# Mutating a minibinder against archaeal adenylylsulfate kinase (CysC)

Target, CysC: MPFAIWITGLPGSGKSTISKELAKNIGAEILRLDEFRKELVPNPKFTDEERTFIYTKLAEKGAKLSEKKNVIFDATDNLNIGRKKAKQLIKDFFVVQIECPIDICEERENKRTDKAGVQDIYNRARKGEIKIPGLNDKYIKEENPLIIINSDELTPIESAELISNKIRNI

Starting minibinder: NEFSEEEEEKFFEELEEFVEENEEDFENISDEEEFKKIILDFFRKYSNLIFYYYEKYIVKGEDSDLSDSEKESLKKFFKFLENL

All structures and outcomes here were computed from predicted models of the interface, and none was measured.

## The second helix and the C-terminal end

Round 1 tested p.Phe51Ser in the binder's second helix, where Phe51 lay against target Glu49, Glu50 and Phe53. Predicted binding deteriorated versus the baseline, the best design so far, which here was the starting sequence. The variant could not be placed reliably on the target. Serine probably left too little nonpolar surface to cover this patch.

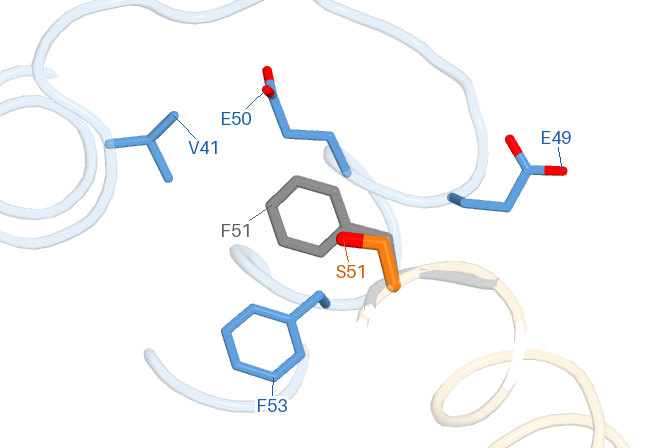
The p.Phe51Ser variant laid onto the earlier pose by target Val41, Glu49, Glu50 and Phe53, with the old side chain gray, the new one orange and target residues blue. Throughout, dashed lines are the polar contacts of just the one model drawn; only those that persist from model to model count as bonds in the text.

Round 2 paired p.Val59Asp with p.Phe78Met. Val59, in the second helix, rested on target Thr52, while Phe78, in the third, only grazed target Lys57. The baseline was predicted to remain the better binder. The variant's pose was uncertain, and neither mutation could be singled out, although putting a charge against threonine's methyl group may have been costly.

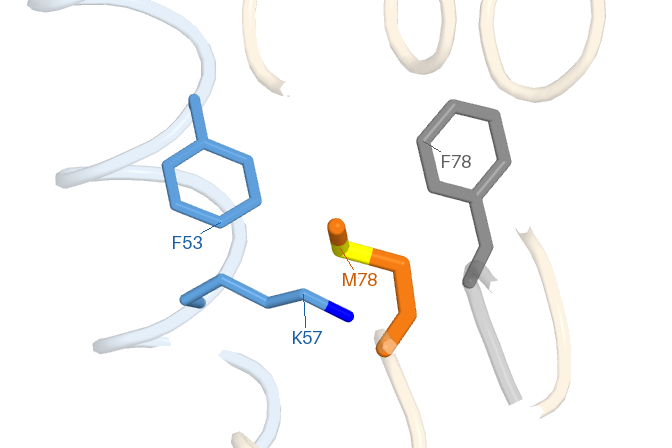
Close-up of p.Phe78Met with target Phe53 and Lys57.

Round 3 tried p.Leu84Ile at the binder's last residue, which leaned on target Leu40. With it applied, predicted binding was roughly maintained, and the baseline was kept. Isoleucine made only a glancing contact with that leucine, suggesting that a close fit here mattered little.

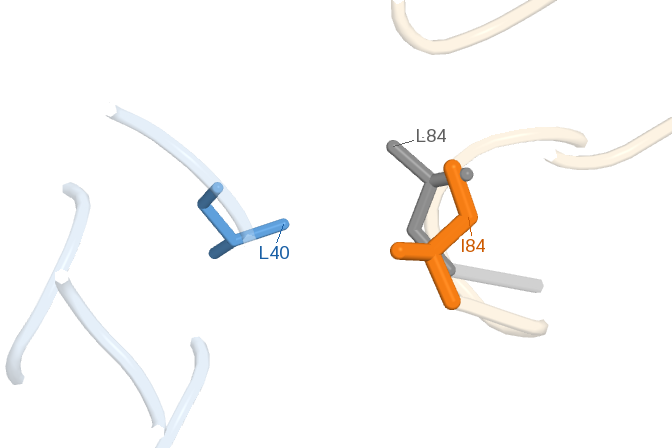
Close-up of p.Leu84Ile with target Leu40.

## The helical face around target Thr52 and Phe53

Round 4 introduced p.Glu55Val in the second helix. Glu55 had pressed against target Glu49 and Thr52 and hydrogen-bonded to the threonine. The mutation greatly strengthened predicted binding and entered the baseline. Valine kept both packing partners without the hydrogen bond. Removing a negative charge beside target Glu49, and sparing a carboxylate the cost of shedding water, probably outweighed that bond.

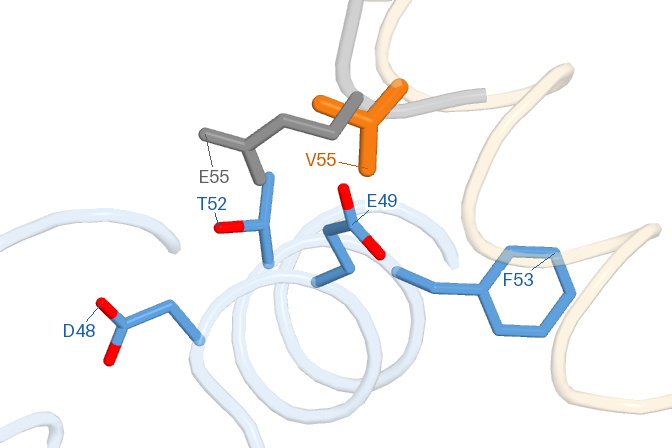
Close-up of p.Glu55Val with target Asp48, Glu49, Thr52 and Phe53.

Round 5 tested p.Val59Leu, again replacing the valine that sat on target Thr52. Computationally, this binder compared unfavorably with the baseline. Leucine merely brushed target Thr52 and Thr56. Despite being larger it made less contact, so the site seemed to prefer valine's compact shape, branched close to the backbone.

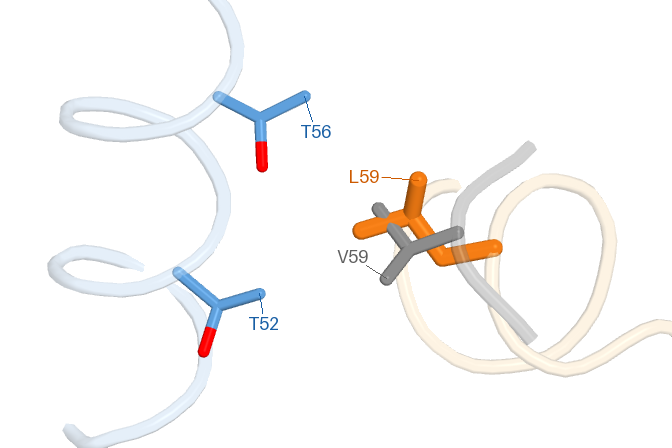
Close-up of p.Val59Leu with target Thr52 and Thr56.

Round 6 tried p.Phe51Met. In the baseline, the ring of Phe51 touched target Val41, Glu49, Glu50 and Phe53. The mutation improved predicted affinity and was carried forward alongside Val55.

Methionine kept only target Glu50 and Phe53 as partners. Elsewhere, binder Val55 reached target Phe53, binder Glu2 formed a salt bridge with target Lys45, and binder Phe43 left target Val41. A flexible nonpolar chain may have let the helix settle better than the rigid ring had, while supplying the bulk that serine lacked.

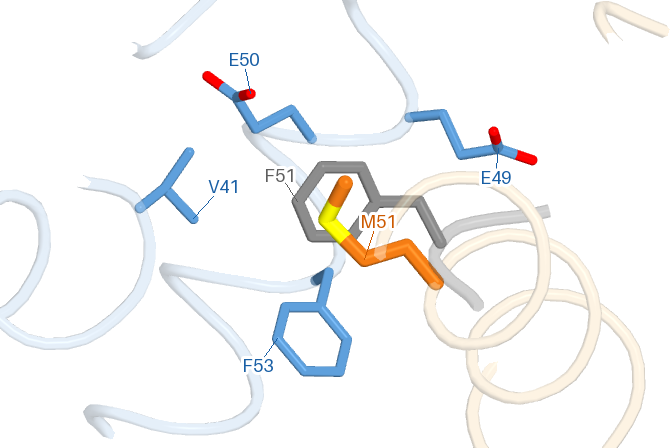
Close-up of p.Phe51Met with target Val41, Glu49, Glu50 and Phe53.

Round 7 combined p.Ile29Gly with p.Met51Pro. Ile29 sat in a binder loop with no lasting target contact, and Met51 lay on target Glu50 and Phe53. Predicted binding deteriorated sharply versus the baseline.

Gly29 also stayed clear of the target, and Pro51 retained only target Phe53. Binder Phe43 regained target Val41, but binder Val59 lost both target Thr52 and Thr56, and the Glu2 salt bridge disappeared. Proline cannot donate a backbone hydrogen bond and may have distorted the helix, though glycine could also have loosened the fold.

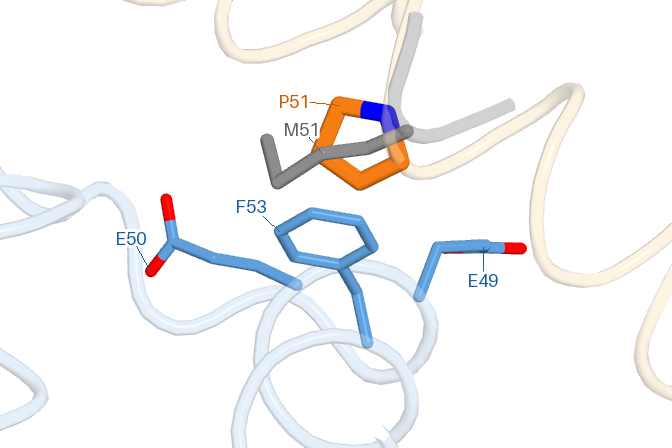
Close-up of p.Met51Pro with target Glu49, Glu50 and Phe53.

Round 8 tested p.Val59Thr, with the baseline valine now resting on target Thr52 and Thr56. The models left the baseline as the better binder. Threonine stayed against target Thr52 and hydrogen-bonded to target Thr56, while binder Leu81 slipped off target Phe53 and binder Glu2 lost its salt bridge. Since threonine resembles valine in shape, the result suggested that a methyl group served better here than a hydroxyl, even one with a partner.

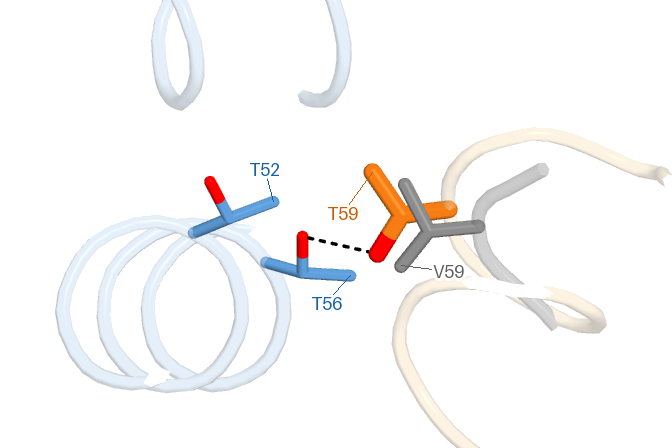
Close-up of p.Val59Thr with target Thr52 and Thr56.

Round 9 put p.Val59Gln at the same spot over the target's threonines. With it applied, predicted binding was greatly reduced. Glutamine scarcely reached target Thr52. Binder Lys36 gained a salt bridge to target Glu39, but binder Leu81 lost both its packing on target Phe53 and a backbone hydrogen bond to target Lys57. A long, polar side chain was probably a poor fit in both shape and chemistry.

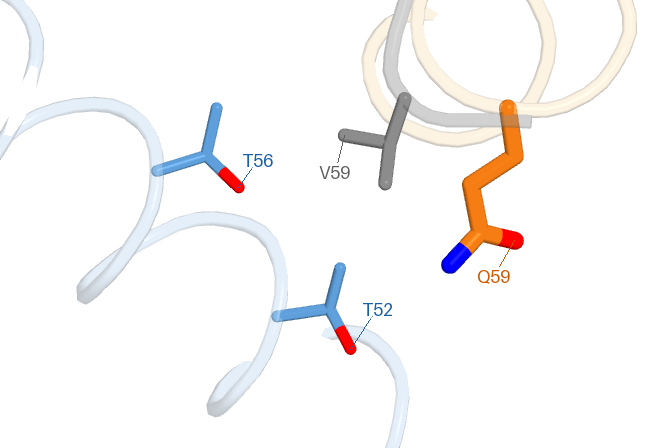
Close-up of p.Val59Gln with target Thr52 and Thr56.

## Target Glu39 to Lys45 and the surrounding contacts

Round 10 paired p.Arg44Met with p.Tyr54His, both in the second helix. Arg44 hydrogen-bonded to the backbone of target Glu39 and lay against target Pro42. Tyr54 covered target Phe53 and Lys57 and hydrogen-bonded to target Glu60. Together the mutations weakened predicted binding severely, and no dependable pose emerged. Methionine's side chain could not replace arginine as a donor, and histidine may have been too short to reach target Glu60, but their effects could not be separated.

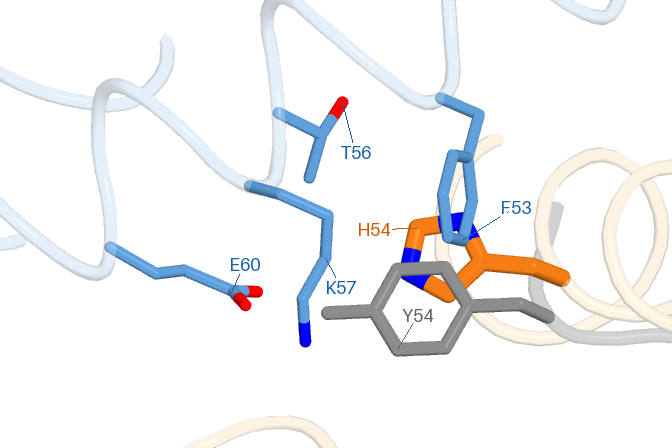
Close-up of p.Tyr54His with target Phe53, Thr56, Lys57 and Glu60.

Round 11 changed that arginine alone with p.Arg44Ser, replacing the side chain that spanned target Glu39 and Pro42. Computationally, the variant bound less favorably than the baseline. Serine held no persistent contact with the target, and the salt bridge from binder Glu2 was lost too. The position appeared to need a donor long enough to reach the target's backbone.

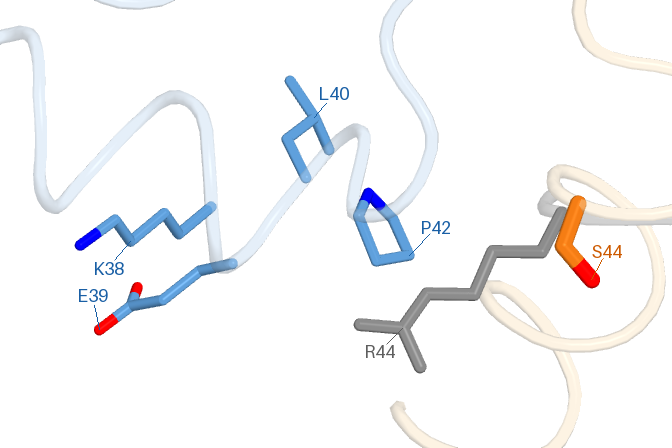
Close-up of p.Arg44Ser with target Lys38, Glu39, Leu40 and Pro42.

Round 12 combined p.Glu2Leu with p.Ile58Phe. Glu2, near the binder's N-terminus, paired with target Lys45, while Ile58 in the second helix skimmed target Glu60. The mutations compromised predicted affinity. Neither new residue engaged the target consistently, and binder Val59 lost target Thr56. The missing charge pair or the added ring could have been responsible, since neither mutation was tried alone.

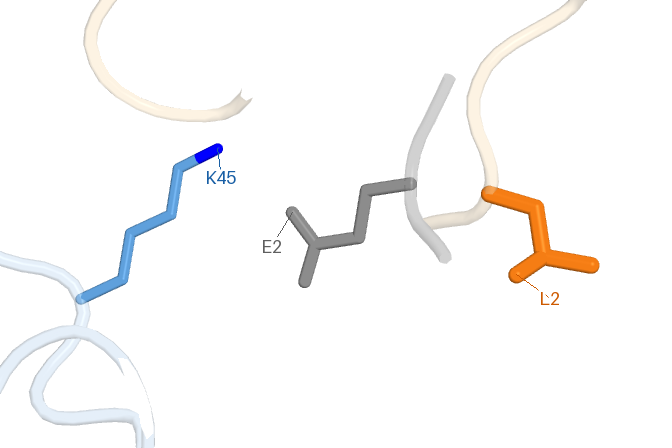
Close-up of p.Glu2Leu with target Lys45.

Round 13 tested p.Leu40Phe together with p.Val59Leu. The binder's Leu40, in the second helix, met the target's own Leu40, and Val59 sat on target Thr52 and Thr56. Predicted binding fell far below the baseline.

Phe40 still met target Leu40, while Leu59 held only target Thr56. Binder Met51 picked up target Val41, but binder Arg44 left target Pro42, and both the Glu2 salt bridge and the Leu81 backbone hydrogen bond vanished. Leu59 had already fared poorly alone on an earlier baseline, so it probably contributed, and the share due to Phe40 remained unclear.

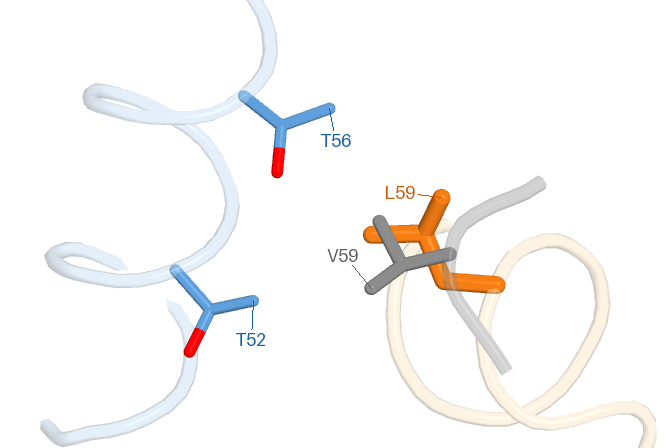
Close-up of p.Val59Leu with target Thr52 and Thr56.

Round 14 tried p.Phe43Ile in the second helix, where Phe43 bridged target Leu40 and Phe53. The baseline was again predicted to bind better. Isoleucine made only faint contact with target Leu40. Binder Lys36 paired with target Glu39 and binder Met51 reached target Val41, but these gains apparently did not replace a ring broad enough to join the target's nonpolar residues.

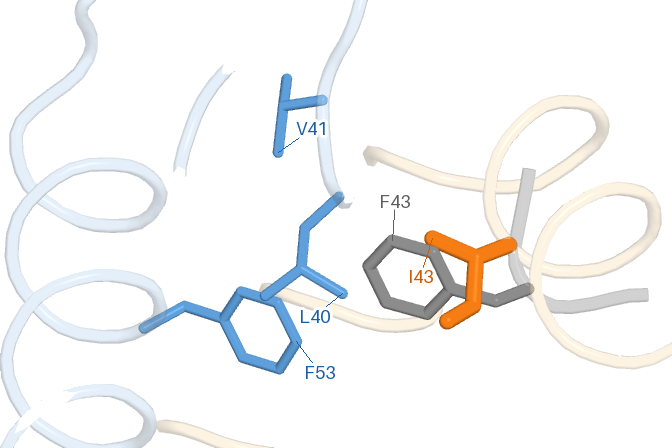
Close-up of p.Phe43Ile with target Leu40, Val41 and Phe53.

Round 15 combined p.Arg44Gln with p.Tyr52His, both in the second helix. Arg44 contacted the target's Glu39 backbone and Pro42, and Tyr52 leaned on target Glu49. With both applied, predicted binding was enhanced, and the variant became the baseline.

Gln44 hydrogen-bonded to the backbone of target Glu39 and Leu40 and stayed against target Pro42. His52 kept the packing on target Glu49 and added a hydrogen bond to it. The binder's Glu2 salt bridge and Leu81 backbone hydrogen bond were lost. The new polar contacts plausibly more than compensated, though neither mutation could be credited alone.

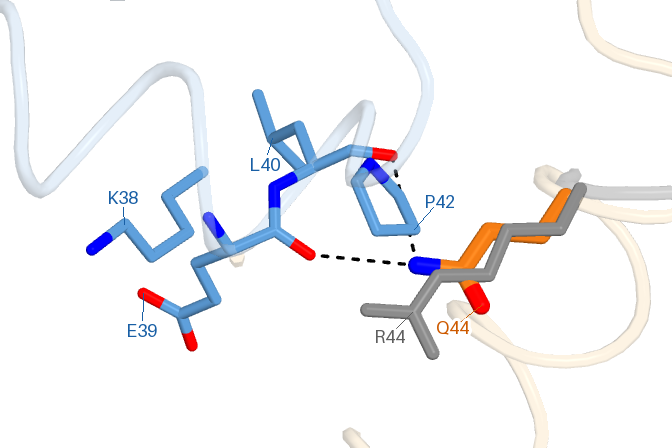
Close-up of p.Arg44Gln with target Lys38, Glu39, Leu40 and Pro42.

## What the predictions favored on CysC

The best design carried p.Arg44Gln, p.Phe51Met, p.Tyr52His and p.Glu55Val. It was predicted to bind far better than the starting design, with a confidently modelled interface.

Best design: NEFSEEEEEKFFEELEEFVEENEEDFENISDEEEFKKIILDFFQKYSNLIMHYYVKYIVKGEDSDLSDSEKESLKKFFKFLENL

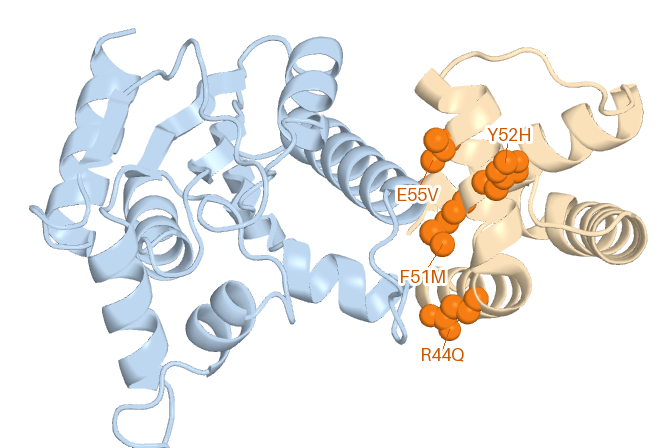
The whole final complex, with the target pale blue, the binder pale orange and side chains that differ from the start as orange spheres.

The predictions favored a largely nonpolar binder face over target Leu40, Val41, Thr52, Phe53 and Thr56. On the binder, this meant an aromatic ring at 43, a flexible hydrophobic chain at 51, and compact valines at 55 and 59. Binder Leu40, Leu81 and Leu84 added further packing, and position 84 tolerated isoleucine.

Around that core, the models favored hydrogen-bonding side chains with enough reach: binder Gln44 to the target's Glu39 and Leu40 backbone, binder His52 to target Glu49, and binder Tyr54 to target Glu60. Those residues were tested only in paired mutations, so their individual value was less certain. The best design did without the salt bridge to target Lys45.

The predictions argued against an acidic residue at binder position 55, longer or polar residues at 59, serine at 44 or 51, isoleucine at 43, and probably proline within the second helix.